The target is a DUF4123 domain-containing protein from Klebsiella michiganensis.

Target sequence: MDSESFYDINEKITNAAFEKNGQCFLLIDASLEQYQSELFLPDILREYKSYPVIFHQRELQSVVPLYLFPLSTFSERDGQLFKNSIYHSLNELKTEKLDSGEGRSVCAWISTDLTGEQLAEQVALSTVQSIQSVGDILLRYYDPSVFGLLMPILDKWQKQQLLSNVNTWSYIDGDGIAQIVNGDGECKKN

Starting nanobody, numbered sequentially along the chain: QVQLQESGGGLVQAGGSLRLSCKASGILVDKYIMTWYRQAPGKERELVALILNPDFSATVDSVKGRFTISRDNVQNTVYLEMNNLKPEDTAVYYCNARRYGSALQYWGQGTQVTVSS

Folding the sequences together gives this model.
């Protein structure tokens, strides 16, 4: 089981996430333990434009606090946040954080032609699945551990519905390996 | 202390059926991502099926329509019902539990399934 160096991970995700127009969205899950180091989520929410994911089901809003941060390669400040998010994602995999029950706040770096508002709506729609005999259920597909399990198991049509209007979905898996998935659900080669 | 104990494996003829069980202690199966993996001799361990909380389940294409994963929260047990078994299904089957938002996971010791032609 191989892990990748920070520089290899940064290069892979940079190439995929900023592929179109030098812009991506960083998806953060704020429901887990507060993070005080490289991301310092309260400062980031105050200092950076974000798009909260809004659910039609009001009861989900307090338990699924997701935020999308638009990042541009033409902004030095955004570039720093991008690098810090990769470092923070890798830091979340450290054994002491896993043992304490702390989870992963950094979910993905997303390339899309959508606006932040439109992407936030798409993420909300993908997170809630309707099952006829059960009703609406919460599918945490954005969670890196769930996403990695879903991709090999869903068919191509199902993956395209989850990733509707996504050019690439980049994430760091539980082994610290950068994974790049295009909008039809196929894993991209680097 | 978390433990996952698989059972229900054995020798079966092609076309036959088995039901695997994964009884958990130290965790509640409805609070975890529960999965079945298998590993054939000389091959990498591969995902077979998953069940999420709430009850969302799926299987890989190679076993779709033949295998069903289910969960019994009262017995704290996850099942893999395997029908129309084929020789290529021969493997050690492992139960896995993974907590949402975490890379921390637990493995069972595995149960052998052998499908004779």
């Amino acid at each position: 089981m191989d892990s990748e160096s920070f520089y290899d991970i940064n290069e892979k995700i940079t190439n995929a996430a900023f592929e179109k127009n030098g812009q991506c969205f960083l998806l953060i899950d704020a429901s887990l333990e507060q993070y005080q180091s490289e991301l310092f989520l309260p400062d980031i929410l105050r200092e950076y434009k974000s798009y909260p994911v809004i659910f039609h089901q009001r009861e989900l809003q307090s338990v699924v606090p997701l935020y999308l941060f638009p990042l541009s390669t033409f902004s030095e400040r955004d570039g720093q946040l991008f690098k810090n998010s990769i470092y923070h994602s890798l830091n979340e995999l450290k054994t002491e954080k896993l043992d304490s029950g702390e989870g992963r706040s950094v979910c993905a770096w997303i390339s899309t032609d959508l606006t932040g508002e439109q992407l936030a709506e798409q993420v909300a729609l993908s997170t809630v699945q309707s099952i006829q005999s059960v009703g609406d259920i919460l599918l945490r597909y954005y969670d890196p551990s769930v996403f990695g399990l879903l991709m090999p198991i869903l068919d191509k049509w199902q993956k395209q519905q989850l990733l509707s209007n996504v050019n690439t979905w980049s994430y760091i898996d539980g082994d610290g390996i950068a994974q790049i998935v295009n909008g039809d659900g196929e894993c991209k080669k680097n | 202390q978390v433990q996952l104990q698989e059972s229900g494996g054995g020798l079966v003829q092609a076309g036959g059926s088995l039901r695997l069980s994964c009884k958990a202690s130290g965790i509640l199966v409805d609070k975890y991502i529960m999965t079945w993996y298998r590993q054939a001799p000389g091959k990498e361990r591969e995902l077979v099926a998953l069940i999420l909380n709430p009850d969302f389940s799926a299987t890989v294409d190679s076993v779709k329509g033949r295998f069903t994963i289910s969960r019994d929260n009262v017995q704290n047990t996850v099942y893999l019902e395997m029908n129309n078994l084929k020789p290529e299904d021969t493997a050690v089957y492992y139960c896995n539990a993974r907590r949402y938002g975490s890379a921390l996971q637990y493995w069972g010791q595995g149960t052998q399934v052998t499908v004779s032609s």

All structures and binding effects described here are computed, and none is measured.

As I read the prediction, P54T is a gain for binding. In the binder's CDR2, proline rests against target I137, whereas threonine contacts target L138 and hydrogen-bonds to its backbone. Proline cannot donate such a bond, which may explain the gain. This candidate becomes the working design.

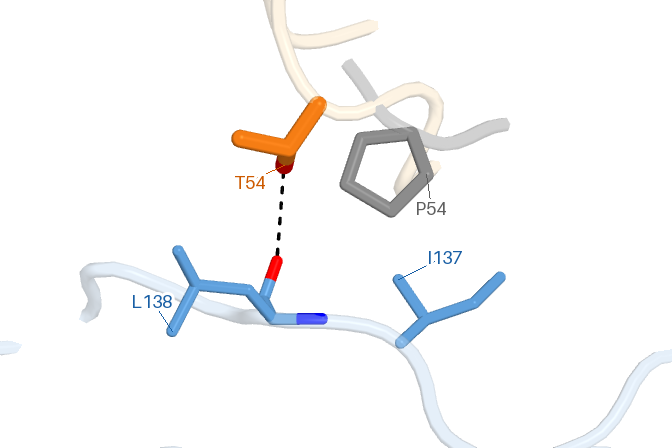
P54T beside target I137 and L138, with the old side chain gray, the new one orange and target residues blue. Only one of the repeated predictions is pictured each time, with dashes for its possible hydrogen bonds; the text follows the consensus of the predictions, so the two can differ.

With L50P, predicted binding comes out far weaker than for the working design. This CDR2 leucine lies against the target's helical residues L149 and I153, and the candidate has no reliable bound pose. Proline probably removes hydrophobic contact and may also distort the backbone, so L50 stays.

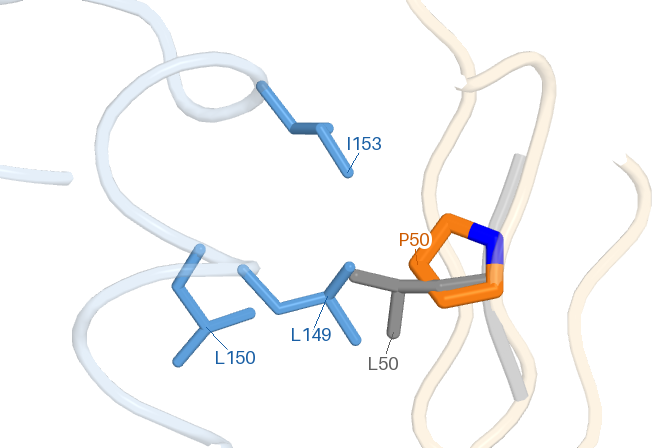
L50P beside target L149, L150 and I153.

Following A58S, expected affinity decreases relative to the working design. The CDR2 alanine sits against target I153, while serine only grazes I153 and L154, and binder T54 loses its packing against target L138. A hydroxyl seems poorly suited to this nonpolar spot, and A58 is kept.

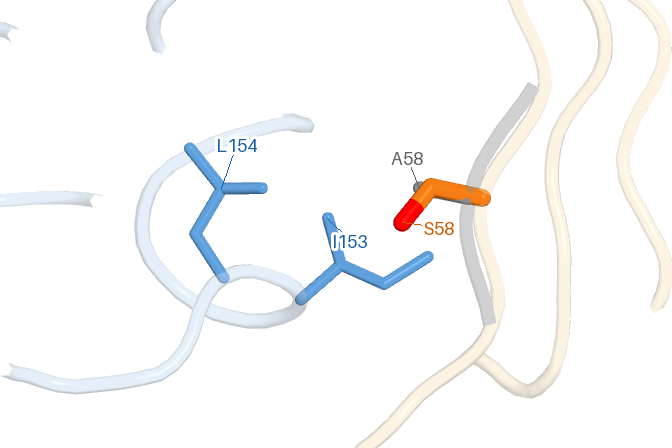
A58S near target I153 and L154.

The change R99N weakens predicted affinity. In CDR3, arginine lies against target D99, but the shorter, neutral asparagine scarcely reaches target D99 and S145. Lost reach or lost charge attraction could be responsible, and the binder retains R99.

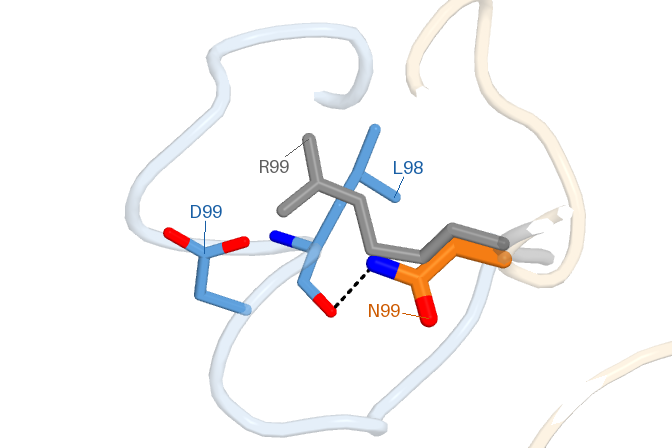
Binder change R99N near target L98 and D99.

I read T54I/R98Y as a large predicted loss for binding. Isoleucine lacks the hydroxyl that threonine offers the backbone of target L138, and tyrosine replaces a CDR3 arginine that only brushes target L149. No dependable pose emerges, the two effects cannot be separated, and neither change is kept.

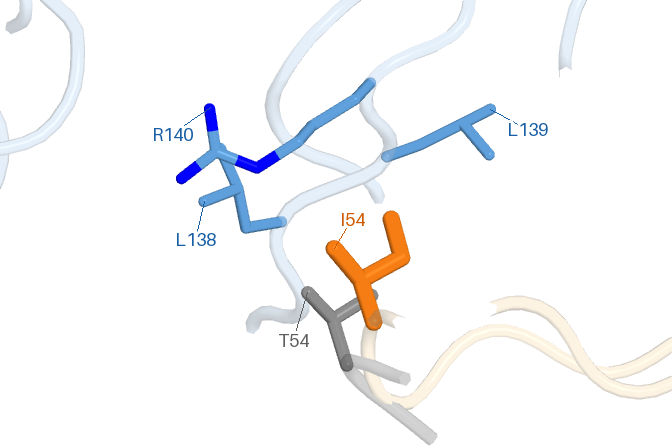
T54I beside target L138, L139 and R140.

With F56Y, modelled binding comes out stronger than for the working design. The CDR2 phenylalanine contacts target I137, L139 and L150; tyrosine contacts Q129 and L139, while binder V60 leaves target I153. Tyrosine may suit this border between nonpolar and polar residues by keeping the ring and adding a hydroxyl. Y56 joins T54 in the working design.

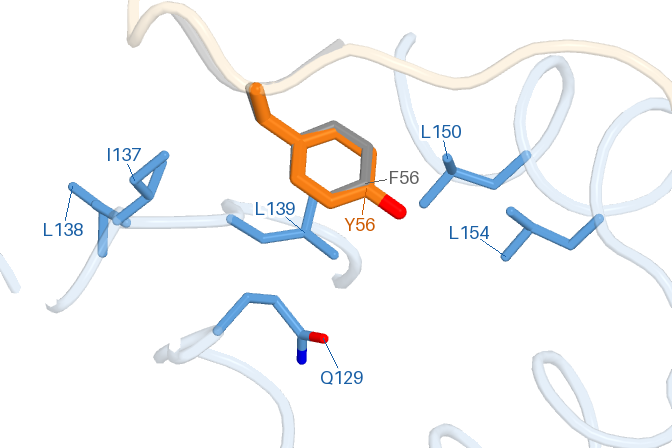
F56Y among target Q129, I137, L139 and L150.

Computed affinity drops sharply following Y56R/R99F. The binder gives up the ring that meets target Q129 and L139, along with an arginine now only skimming target D99 and S145. The candidate cannot be placed with confidence, either change could be responsible, and both are discarded.

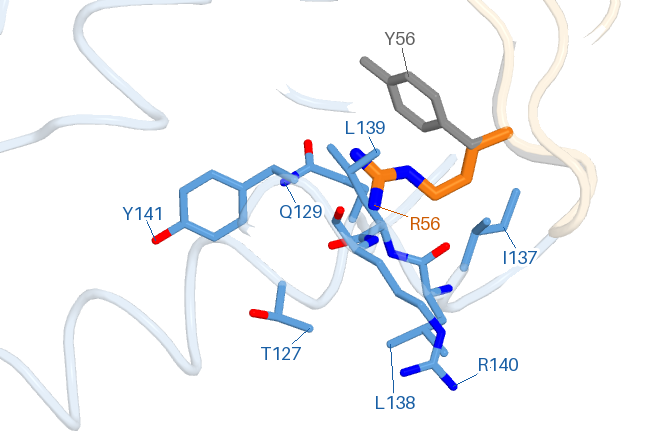
Y56R laid onto the earlier pose, near target Q129, I137, L139 and R140.

The change T54F greatly weakens predicted affinity. Phenylalanine trades the hydrogen bond to target L138 for contact with I137. Binder Y56 exchanges target L139 for I131, and binder K64 loses its salt bridge to target D155. The bulky ring apparently unsettles the interface, even though binder G101 gains backbone hydrogen bonds to target R104 and D143, and binder D61 escapes the like charge of D155. T54 stays.

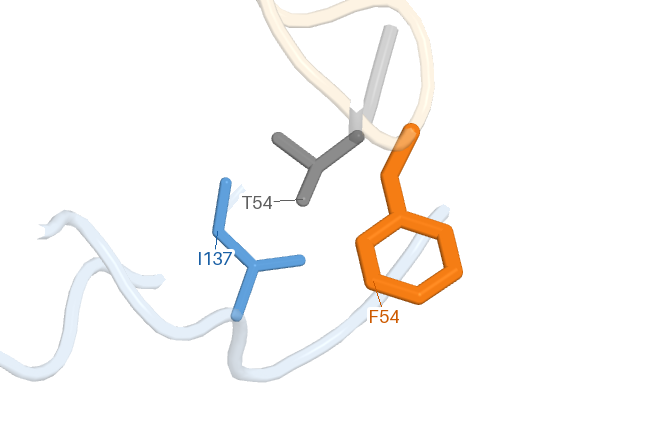
T54F beside target I137, with the old binder laid onto the new pose.

To my reading, Y56M is a large loss for modelled binding. Methionine yields no trustworthy pose. Although hydrophobic, its flexible chain may be a poor substitute for the flat ring against target Q129 and L139, and it is not adopted.

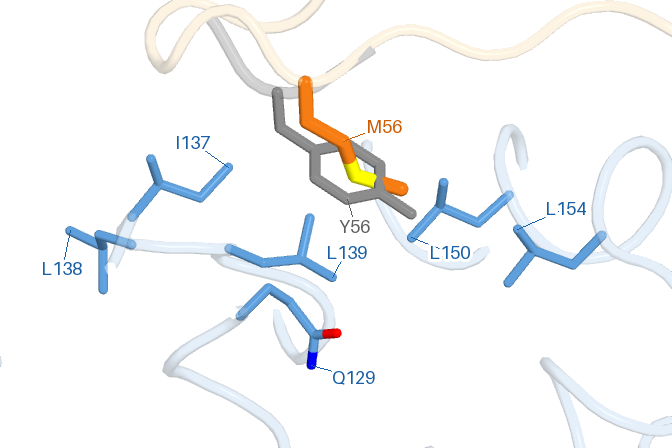
Y56M near target Q129, I137, L139 and L150.

With Y56V, expected binding comes out far weaker than for the working design. The pose is again uncertain, and valine is probably too short to span target Q129 and L139 as tyrosine does. The binder keeps Y56.

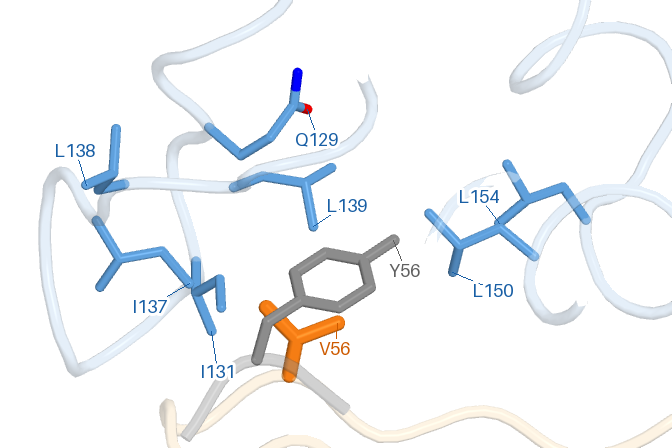
Y56V among target Q129, I131, L139 and L150.

Following L52Y/Y56V, predicted affinity falls steeply. The pair replaces a CDR2 leucine touching target V146 and the ring touching target Q129 and L139, leaving no reliable pose. Because Y56V alone already causes a large loss, little can be inferred about L52Y. Neither is carried forward.

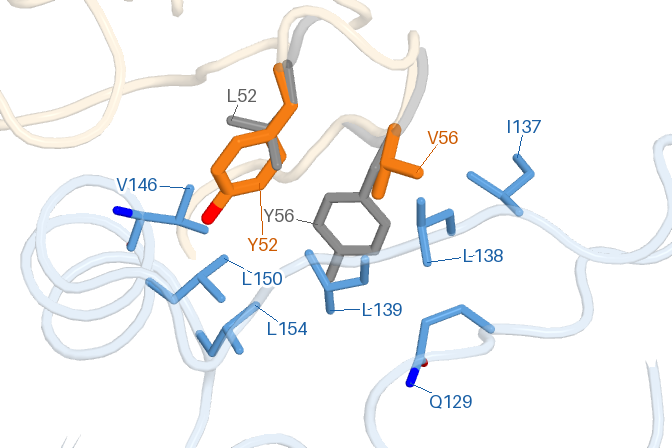
L52Y/Y56V laid onto the earlier pose, near target Q129, L139 and V146.

The change Y56D severely weakens computed affinity. No convincing pose is found, plausibly because a short, charged side chain is costly to bury beside target L139 and cannot replace the ring's contact. The working design is unchanged.

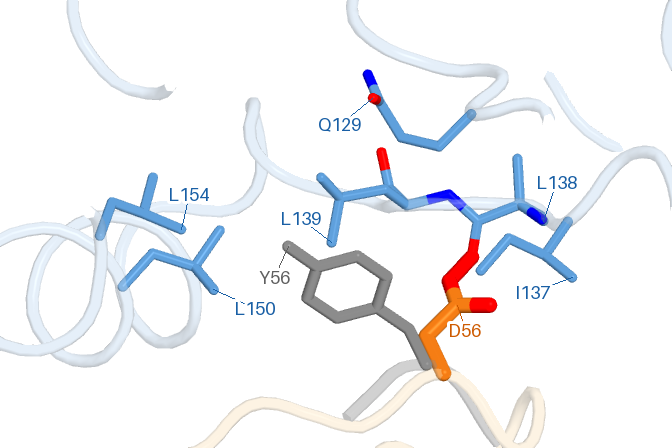
Y56D beside target Q129, I137, L139 and L150.

I take L50V/R98Y to be a large predicted loss for binding. Binder L50 covers target L149 and I153, and binder R98 now also leans on L149, so both changes disturb one patch. The candidate lacks a dependable pose and is dropped. R98Y has appeared in two large losses, but neither isolates it.

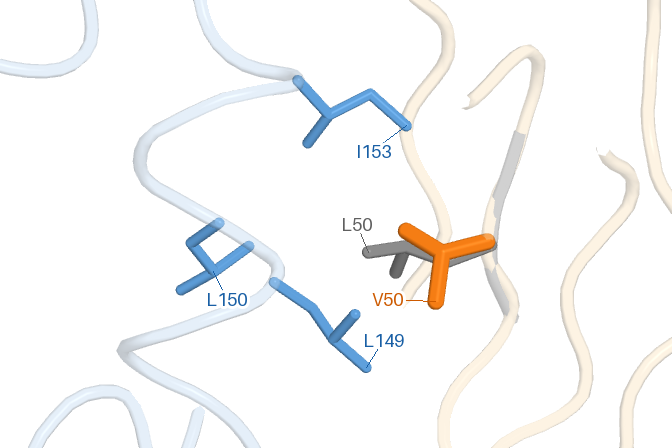
L50V laid onto the earlier pose, beside target L149, L150 and I153.

With Y32W/G101R, predicted binding comes out stronger than for the working design. Position 32 in CDR1 makes no persistent target contact with either ring. In CDR3, glycine's backbone hydrogen bond to target S145 gives way to an arginine that contacts target L32 and bonds through its backbone to D143 and the backbone of R104, although it approaches the like charge of target R140.

The pose also shifts. Binder T35 meets target L149, binder Y100 meets target R140, and the backbone of binder S102 bonds to target S145. Binder I33 and Y56 leave target L149 and L139, respectively, and binder D61 moves away from target D155. The contacts suggest that arginine matters more, but neither change is tested alone. Both enter the working design.

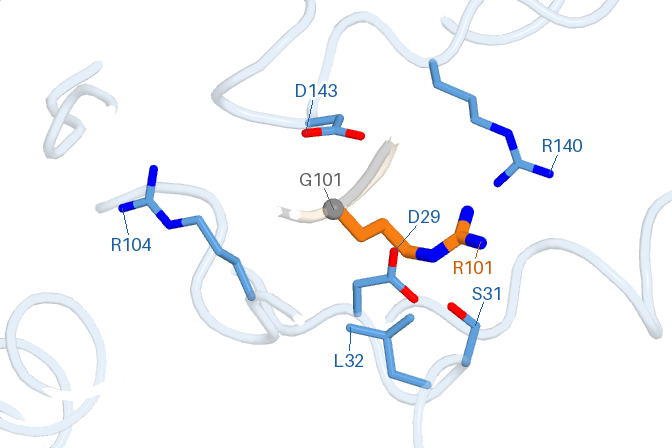
G101R near target L32, R104, R140 and D143, with the old binder laid onto the new pose.

Expected affinity decreases greatly following Y56K. Tyrosine now lies against target I137 and L150, nonpolar neighbours unlikely to accommodate a charged amine. Lysine gives no reliable pose and is set aside.

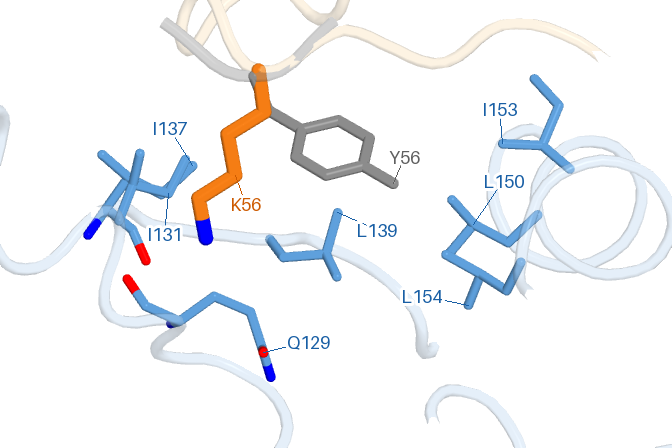
Y56K laid onto the earlier pose, among target I137, L139 and L150.

The change S102W greatly weakens modelled affinity. In CDR3, tryptophan reaches target L98, but the backbone hydrogen bond to target S145 disappears and the pose moves. Binder Y56 regains target Q129 and L139, while binder T35 and L47 both lose target L149. The added bulk seems to pull the binder away from that helical residue, so S102 stays.

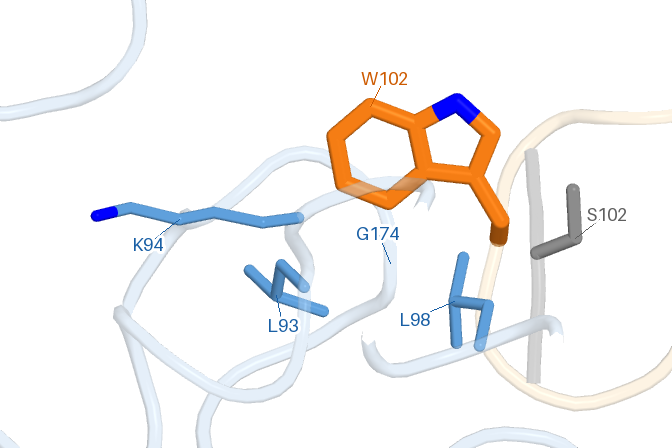
S102W near target L93, K94, L98 and G174, with the old binder laid onto the new pose.

As I see it, T54P/Y56F is a predicted gain for binding. Proline only grazes target I137 and L138, where threonine sits closely, but phenylalanine adds target L139 to the ring's contacts with I137 and L150. Binder V60 returns to target I153, and binder R101 no longer crowds target R140. Both reversions are kept. Their separate effects are unknown, but the preferred CDR2 residues appear to depend on the context set by Y32W/G101R.

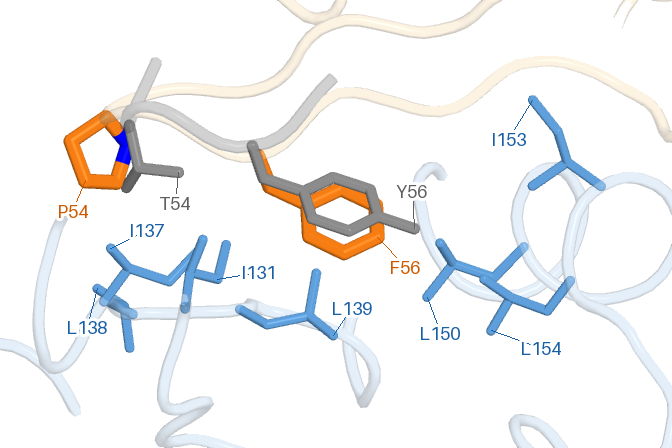
T54P/Y56F beside target I137, L138, L139 and L150.

With F56I, computed binding comes out weaker than for the working design. Isoleucine holds target I137 and L139 but loses L150, suggesting that it has suitable chemistry without the ring's reach. F56 is retained.

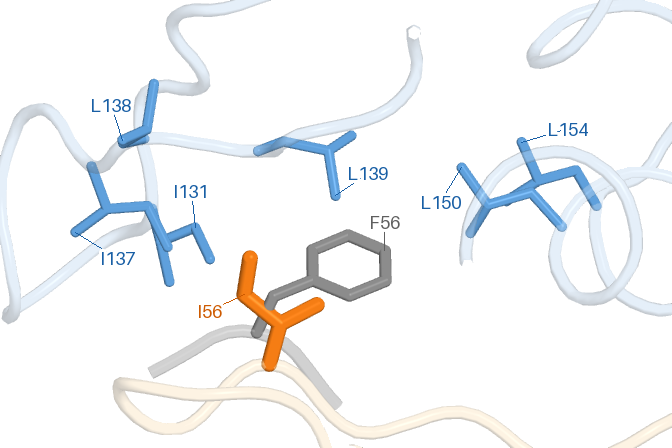
F56I among target I137, L139 and L150.

The best design overall is the one produced by T54P/Y56F. It differs from the start only by Y32W/G101R and is predicted to bind far better.

Final sequence: QVQLQESGGGLVQAGGSLRLSCKASGILVDKWIMTWYRQAPGKERELVALILNPDFSATVDSVKGRFTISRDNVQNTVYLEMNNLKPEDTAVYYCNARRYRSALQYWGQGTQVTVSS

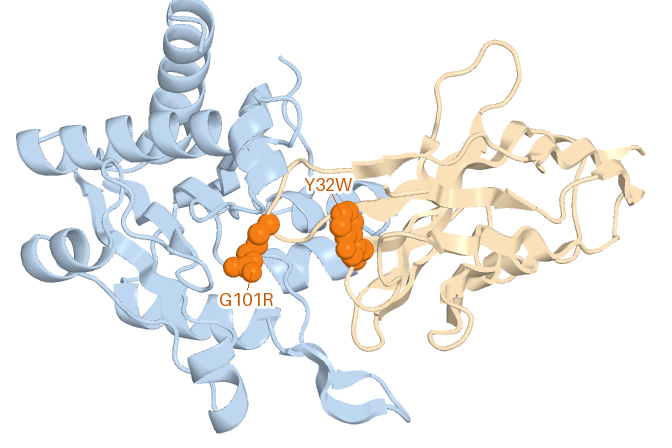
The final complex, with the target pale blue, the binder pale orange and the side chains from Y32W/G101R as orange spheres.

The predictions favor a binder that covers the target's helical L149 and I153 with a largely nonpolar surface, formed here by T35, L47, L50, A58 and V60, with R98 alongside. Leucine is preferred to proline at binder position 50, and alanine to serine at 58. Position 56 does best with an aromatic ring, which in the final design spans target I137, L139 and L150; the aliphatic and charged replacements tried all fare worse. Position 54 accepts compact proline or threonine, with P54 and F56 favored together once W32 and R101 are present.

In CDR3, the predictions favor arginine over asparagine at 99 and retain Y100 against target R140 and V146. Binder R101, introduced together with W32, lays its long side chain against target D29, L32 and D143 while its backbone bonds to R104 and D143, and the small binder S102 keeps a backbone bond to target S145. Bulky rings at binder positions 54 and 102 are best avoided, since the contacts they add come with losses elsewhere in the modelled interface.